# Side-chain swaps in a nanobody against M949_RS01915

The target is the M949_RS01915 family surface polysaccharide biosynthesis protein from Mucilaginibacter.

Target sequence: MRYKFTILLFLALLSSQLSKAQTYVKEILHDKVPVAFTGKLIDAYEFKDAAGLHLYILTKTEETSKVSIFGFGYTQHNGVFVKDWEIRDFSDLGILLRYTYTKIIDIDKDGLLESIFVYQLDPDRGDGSTWKMMVHYKNVKYVFRVHVPELDEDEYSVKWDKSFETLPKSVRKYLIDYWNMVADKEDLKGRYVLTDKIK

Starting nanobody, numbered sequentially along the chain: QVQLVESGGGLVQAGGSLRLSCAASGFTISSYIGYWYRQAPGKEREWVAAISSDSDIIRYADSVKGRFTISRDNAKNTVYLQMNSLKPEDTAVYYCNVLRLRPRGGPDNYWGQGTQVTVSA

Here is the predicted structure of the unmutated complex.
Amino acid sequence: MRYKFTILLFLALLSSQLSKAQTYVKEILHDKVPVAFTGKLIDAYEFKDAAGLHLYILTKTEETSKVSIFGFGYTQHNGVFVKDWEIRDFSDLGILLRYTYTKIIDIDKDGLLESIFVYQLDPDRGDGSTWKMMVHYKNVKYVFRVHVPELDEDEYSVKWDKSFETLPKSVRKYLIDYWNMVADKEDLKGRYVLTDKIK
Amino acid sequence: QVQLVESGGGLVQAGGSLRLSCAASGFTISSYIGYWYRQAPGKEREWVAAISSDSDIIRYADSVKGRFTISRDNAKNTVYLQMNSLKPEDTAVYYCNVLRLRPRGGPDNYWGQGTQVTVSA
Repeated sequence: MRYKFTILLFLALLSSQLSKAQTYVKEILHDKVPVAFTGKLIDAYEFKDAAGLHLYILTKTEETSKVSIFGFGYTQHNGVFVKDWEIRDFSDLGILLRYTYTKIIDIDKDGLLESIFVYQLDPDRGDGSTWKMMVHYKNVKYVFRVHVPELDEDEYSVKWDKSFETLPKSVRKYLIDYWNMVADKEDLKGRYVLTDKIK
Repeated sequence: QVQLVESGGGLVQAGGSLRLSCAASGFTISSYIGYWYRQAPGKEREWVAAISSDSDIIRYADSVKGRFTISRDNAKNTVYLQMNSLKPEDTAVYYCNVLRLRPRGGPDNYWGQGTQVTVSA
């Protein structure tokens, strides 16, 4: 039957298209995290890209005199998750995780996903606080730092890692726009805005 | 020793087709992501296409989607770019790149020397 053969060929072609994997990011619950981790879980993500299956895990510990945060990135090799990188920071005076600004996305559309992690050191300290934006691009860490003094006349800083210029233009533009969105939402105006000074 | 070598470039009229090959020697690409990039005169190098090590994830730049097809043959240690419906705007040096993420430090990656593609009006 000609229409049966045509239908079978069409279904085979459709099945071939549907069998191709897609990149994805999904948040996973505590009881679904397949690795041991230190501290209290804040967020966990499973994601897939051209390099395979990954985990991104954020945790926090609170001790009497120290708050510590951890970010862990994993890639699965032969069914086993291997840690690719770790973010670790601490403060005697507190850390505020800005987890709503955490993002896993393919910025330059090359099939590898990037991660952005934002947090604030010493948020209630009388001499100001420090914002950090940690970016992993192809497992390399890039760090952006902003010091916000308590008084406007005191010393401030906005510092991007010198290696920022090694990132692709599209990635640099996205990260500039991303920080400026955070700065706008957090009422960090004027001198805390990032511009592309690379010419 | 360790190298990537592109081939298959040349001069072709608009609307024509070319197939680029990128052959690896001195190492095995089966665990690497395959990439094609291109650089037109006076422009920055731009990403064109990506293929995961098992061909499960494939991506294209918007400017080539529907016209170009990336593929690989791990048994032949080779990545391919089939370029159809070529336009003068596709004129560039095309570079092969293979990349593998590492647990520490930067990625493990290799670049080819490039092959010229020229599309005449």

All structures and effects on binding described here are computed by a structure prediction model, so they are presumably reasonable guesses, not measured results.

## Tyrosine 35 to valine, arginine 102 to leucine

This variant ranks far worse than the starting design, which remains the baseline. Binder Tyr35 in CDR1 packs on target Asp110 and hydrogen-bonds to its backbone, while the backbone of Arg102 in CDR3 bonds to target Asn139. The variant has no reliable pose, perhaps because valine is too short to replace the ring.

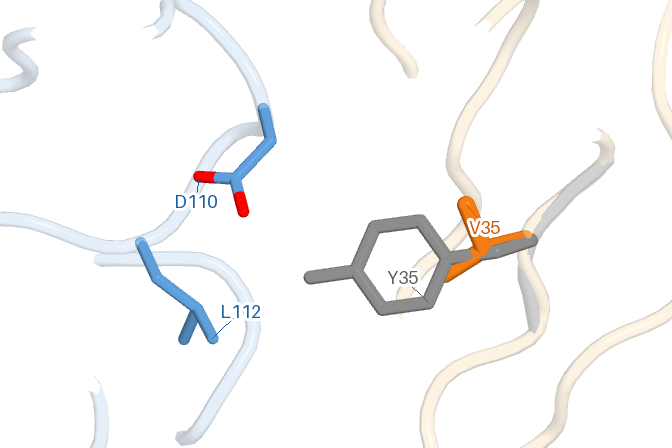
Tyrosine 35 to valine beside target Asp110 and Leu112, with the old side chain gray, the new one orange and target residues blue. These views use one predicted model apiece and draw its polar contacts as dashes; a bond that most other predictions lack is treated as absent in the text.

## Alanine 50 to tyrosine, arginine 59 to valine

These CDR2 swaps are predicted to impair binding severely and are dropped. Binder Ala50 only grazes target Asp110, and Arg59 hydrogen-bonds to target Thr23. Tyrosine may crowd the Asp110 loop, and valine cannot make that bond, but no dependable structure emerges to tell these effects apart.

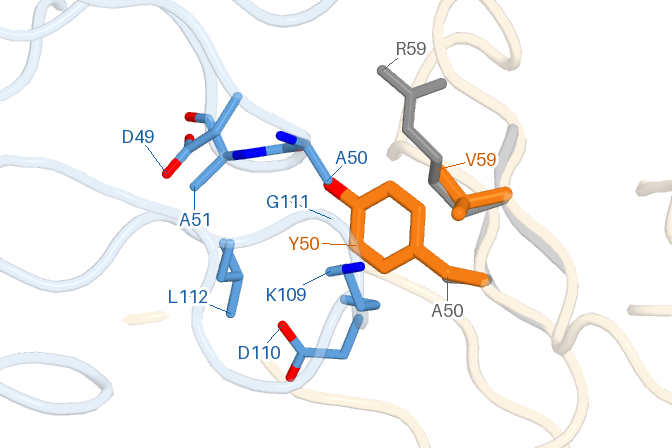
Alanine 50 to tyrosine and arginine 59 to valine near target Asp49 to Ala51 and Lys109 to Leu112.

## Isoleucine 33 to phenylalanine, glycine 105 to alanine

The modelled interface deteriorates sharply, and the baseline stands. Binder Ile33 in CDR1 rests on target Ala50, Ala51 and Leu112, where a ring may not fit. Gly105 has no lasting target contact, though replacing it could restrict CDR3. The variant's placement is uncertain.

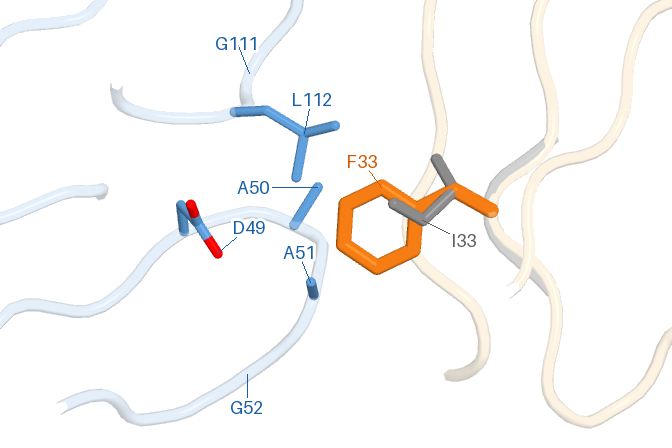
Isoleucine 33 to phenylalanine near target Ala50, Ala51 and Leu112.

## Tyrosine 35 to histidine, serine 53 to proline

The pair ranks far worse, lacks a credible pose and is discarded. Histidine is smaller and more polar than the tyrosine lying against target Asp110. Binder Ser53 scarcely meets target Ala50, but proline could distort CDR2, so either swap may be responsible.

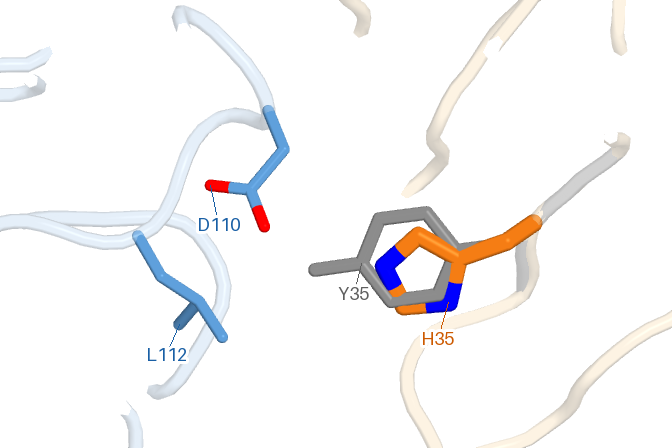
Tyrosine 35 to histidine beside target Asp110 and Leu112.

## Aspartate 56 to tyrosine, glycine 105 to glutamine

A large loss of binding is predicted, so neither swap is kept. Binder Asp56 in CDR2 forms a salt bridge with target Lys48, which uncharged tyrosine cannot do. Glutamine may also cost CDR3 flexibility. No trustworthy pose is available to test either explanation.

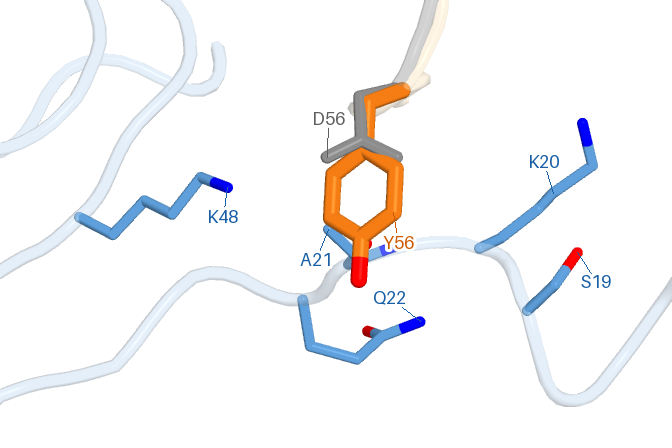
Aspartate 56 to tyrosine near target Ala21 and Lys48.

## Leucine 101 to tyrosine, glycine 106 to tyrosine

With these two CDR3 swaps the modelled interface improves, and the variant becomes the baseline. Binder Tyr101 retains leucine's contacts with target Ala51, Lys138 and Asn139 and also reaches His54 and Leu112. Tyr106 packs on target Val140, which glycine only brushed.

Elsewhere, binder Tyr37 gains a hydrogen bond to target Lys138, and Arg104 pairs backbone to backbone with target Lys83, while Arg102 loses its bond to Asn139. The larger side chains probably fill space and reseat the loop, though their shares cannot be separated.

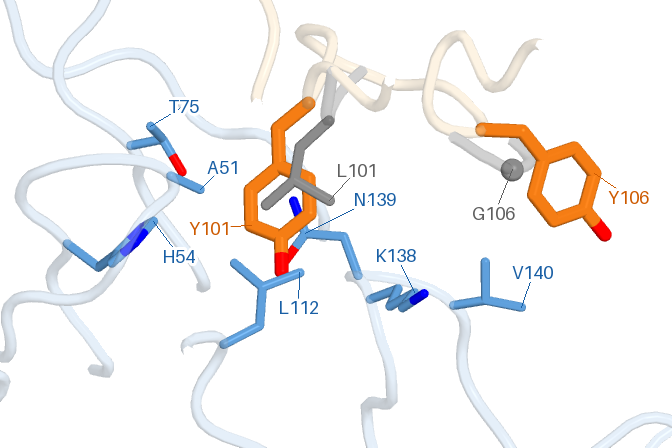
Leucine 101 to tyrosine and glycine 106 to tyrosine with target Ala51, His54, Lys138, Asn139 and Val140.

## Serine 52 to isoleucine, tyrosine 106 to alanine

The result ranks far worse and is set aside. Binder Ile52 in CDR2 packs on target Ala50 as serine did, but Ala106 loses Val140. Although binder Leu99 gains target Leu112, Ile33 loses it, and Ile57 leaves target Asp49 and Ala50. Added bulk at position 52 may displace these neighbours.

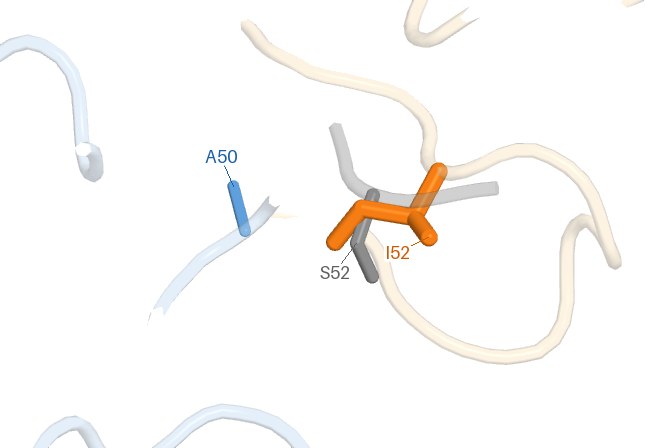
Serine 52 to isoleucine against target Ala50.

## Isoleucine 33 to valine, alanine 50 to serine

These swaps are predicted to improve binding, and both enter the baseline. Binder Val33 keeps target Ala50 and Ala51 but gives up Leu112. Ser50 turns a marginal contact into a hydrogen bond with the backbone of target Asp110, and Tyr35 gains a bond to that residue. A small hydroxyl seems to suit this loop, although valine may also contribute.

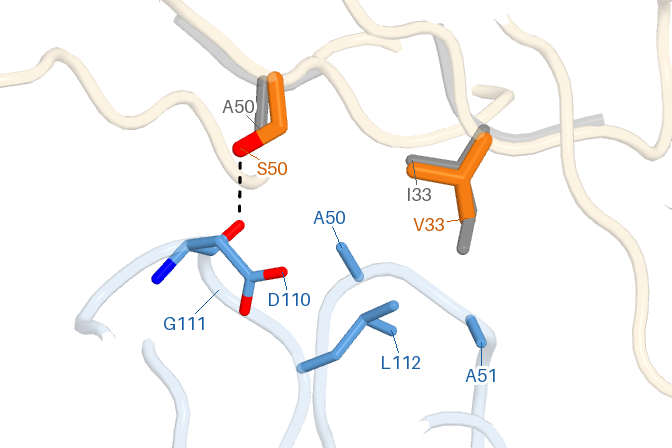
Isoleucine 33 to valine and alanine 50 to serine near target Ala50, Ala51, Asp110 and Leu112.

## Tyrosine 101 to serine, arginine 104 to leucine

This variant ranks far below the baseline and is dropped, with no convincing pose. Serine is too small to span target Ala51, His54, Lys138 and Asn139 as Tyr101 does. Binder Arg104 bonds to target Lys83 and Asp84 through its backbone, so those contacts alone do not explain any harm from leucine.

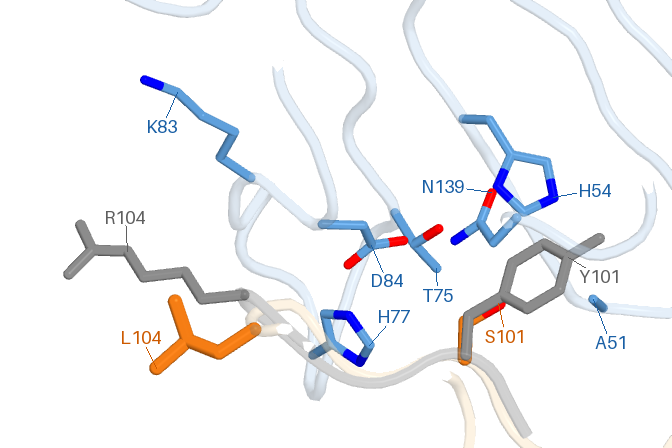
Tyrosine 101 to serine and arginine 104 to leucine near target His54, Lys83, Asp84 and Asn139.

## Tyrosine 35 to aspartate, arginine 104 to glycine

Predicted binding is greatly impaired, leaving the baseline unchanged. Binder Tyr35 now packs on target Leu112 as well as Asp110. Aspartate would remove that packing and bring like charges together, while glycine could loosen the CDR3 backbone pairing. Both are inferences, as the pose is unresolved.

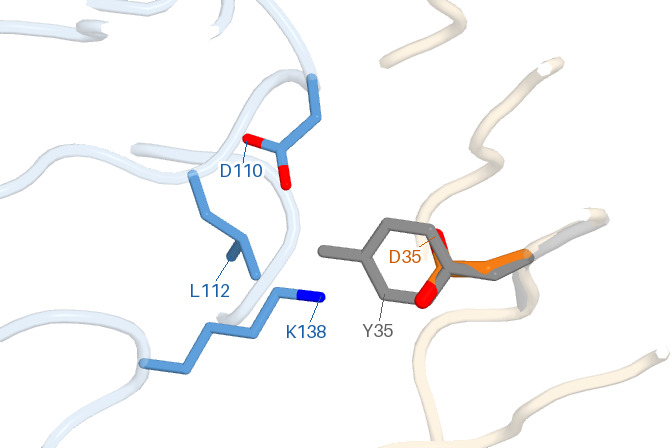
Tyrosine 35 to aspartate near target Asp110, Leu112 and Lys138.

## Leucine 99 to valine, tyrosine 101 to leucine

The modelled interface deteriorates greatly, and the swaps are discarded without a reliable placement. Both shorten CDR3 side chains that pack on target Lys138. Leucine served at position 101 in the starting design, so the loss may reflect valine's shorter reach or the combination.

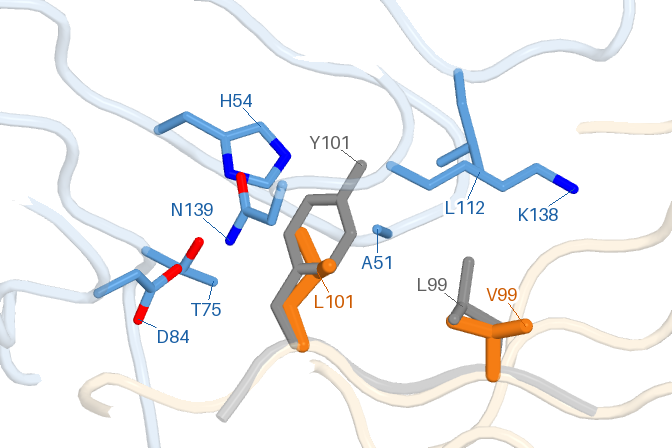
Leucine 99 to valine and tyrosine 101 to leucine near target His54, Lys138 and Asn139.

## Tyrosine 35 to threonine, tyrosine 106 to lysine

The variant ranks far worse and is not retained. Threonine has a hydroxyl but probably lacks the reach to cover target Asp110 and Leu112, and lysine puts a charge where a ring met hydrophobic target Val140. The model cannot settle on a pose.

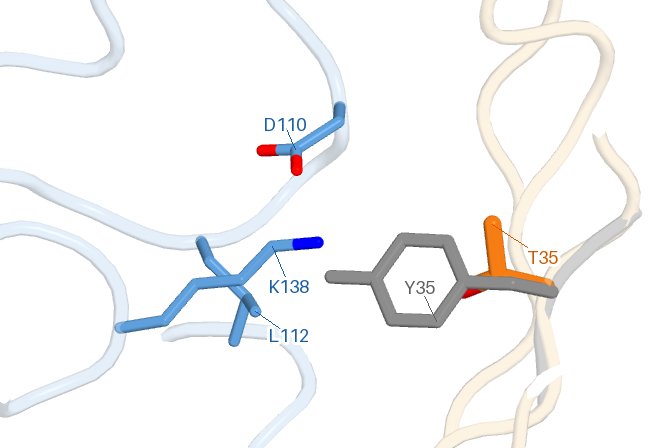
Tyrosine 35 to threonine near target Asp110, Leu112 and Lys138.

## Serine 50 to arginine, aspartate 56 to phenylalanine

The prediction is for severely impaired binding, and the baseline holds. Arginine might seem a match for target Asp110, but Ser50 bonds to its backbone, where a long side chain may not fit. Phenylalanine removes the charge of binder Asp56, which here rests on target Ala21. No secure pose results.

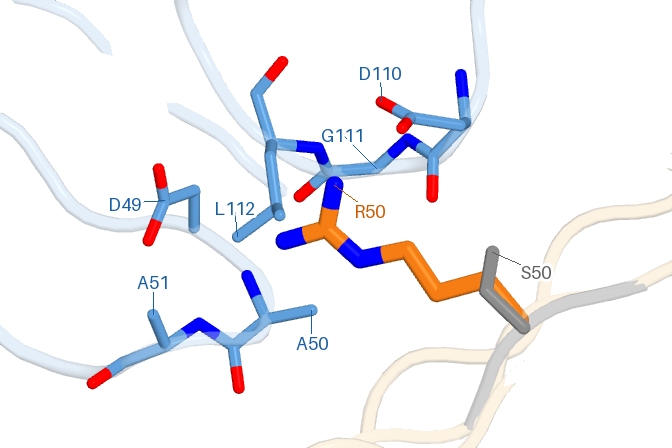
Serine 50 to arginine near target Asp110, Gly111 and Leu112.

## Tyrosine 35 to phenylalanine, tyrosine 106 to leucine

This variant ranks better and becomes the baseline. Binder Phe35 keeps the packing on target Leu112 but loses the hydrogen bond and packing with Asp110. Leu106 only skims target Val140. These reduced contacts do not explain the gain, but they suggest that hydrophobic bulk matters more than the hydroxyl at position 35.

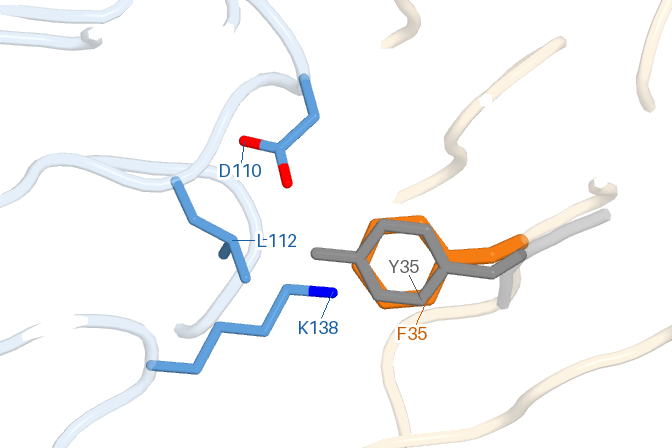
Tyrosine 35 to phenylalanine near target Asp110, Leu112 and Lys138.

## Serine 52 to phenylalanine, arginine 59 to tyrosine

The modelled interface deteriorates markedly, so neither swap is kept. Binder Phe52 adds target Asp49 to serine's contact with Ala50. Tyr59 meets target Thr23 and Gly111 instead of Asp110, where Arg59 now packs, and framework Glu44 gains target Pro168. However, binder Ile57 loses target Thr23, Lys48 and Asp49. As with isoleucine at position 52, added bulk may push Ile57 away.

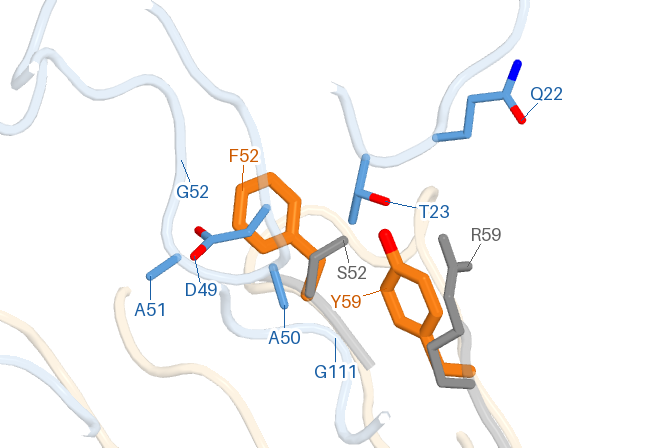
Serine 52 to phenylalanine and arginine 59 to tyrosine near target Thr23, Asp49, Ala50 and Gly111.

## Phenylalanine 35 to leucine, arginine 59 to histidine

The ranking is essentially unchanged, and the baseline is retained. Binder Leu35 only lightly touches target Leu112 and Lys138, whereas phenylalanine packed on Leu112. His59 preserves the contact with target Asp110 and adds Gly111. Both swaps may be tolerated, or their effects may cancel.

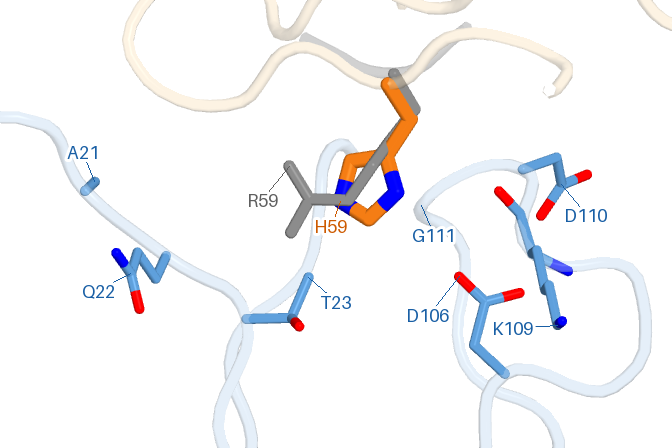
Arginine 59 to histidine near target Thr23, Asp110 and Gly111.

## Tyrosine 101 to glutamate, arginine 104 to lysine

These swaps are predicted to impair binding heavily and are dropped. Glutamate replaces the ring spanning target Ala51, His54, Lys138 and Asn139 with a charge that may be costly to bury. Lysine keeps the charge at position 104 and could keep its backbone bonds, but the pose is too uncertain to clear it.

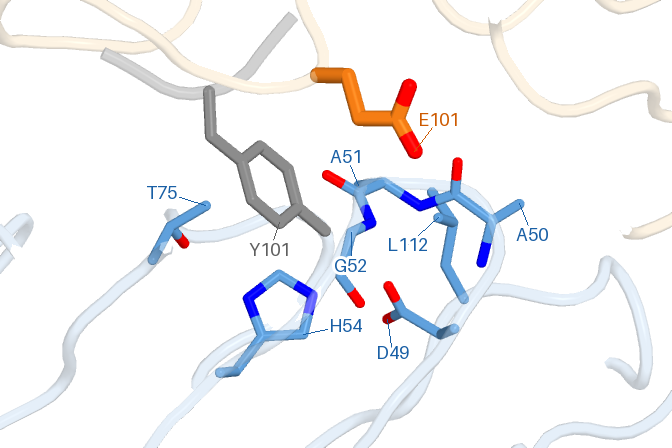
Tyrosine 101 to glutamate near target Ala51, His54 and Leu112.

## The resulting design and what the target favors

The best design carries Val33, Phe35, Ser50, Tyr101 and Leu106. It ranks far better than the start, and its interface is predicted with confidence.

Final sequence: QVQLVESGGGLVQAGGSLRLSCAASGFTISSYVGFWYRQAPGKEREWVASISSDSDIIRYADSVKGRFTISRDNAKNTVYLQMNSLKPEDTAVYYCNVLRYRPRGLPDNYWGQGTQVTVSA

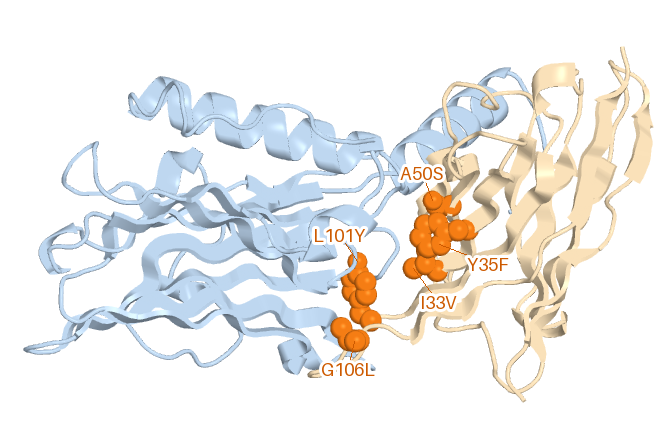
The whole final complex, with the target pale blue, the binder pale orange and side chains that differ from the start as orange spheres.

Around target Ala50, Ala51, Asp110 and Leu112, the predictions favor a compact aliphatic residue at binder position 33, a sizeable hydrophobic one at 35, and serines at 50 and 52, with Ser50 bonding to the Asp110 backbone. Binder Ile57 lies across target Gln22, Thr23 and Lys48 to Ala50, beside the salt bridge from Asp56 to Lys48. Arginine, or perhaps histidine, suits position 59 against Asp110.

In CDR3, they favor Leu99 on target Lys138 and tyrosine at 101 across Ala51, His54, Lys138 and Asn139. Binder Pro103 packs on target His77 and Val82, Arg104 pairs with the backbone of Lys83 and Asp84, and Pro107 covers Val140. From the framework, Tyr37 bonds to target Lys138, Glu44 to the Lys169 backbone, and Trp47 packs on Lys109 and Asp110.

The predictions disfavor bulk at binder positions 50 and 52, small or strongly polar side chains at 35 and 101, aromatics at 33 and 56, and replacement of Arg104 or Gly105. Because every swap was tried with a partner, these preferences remain inferences.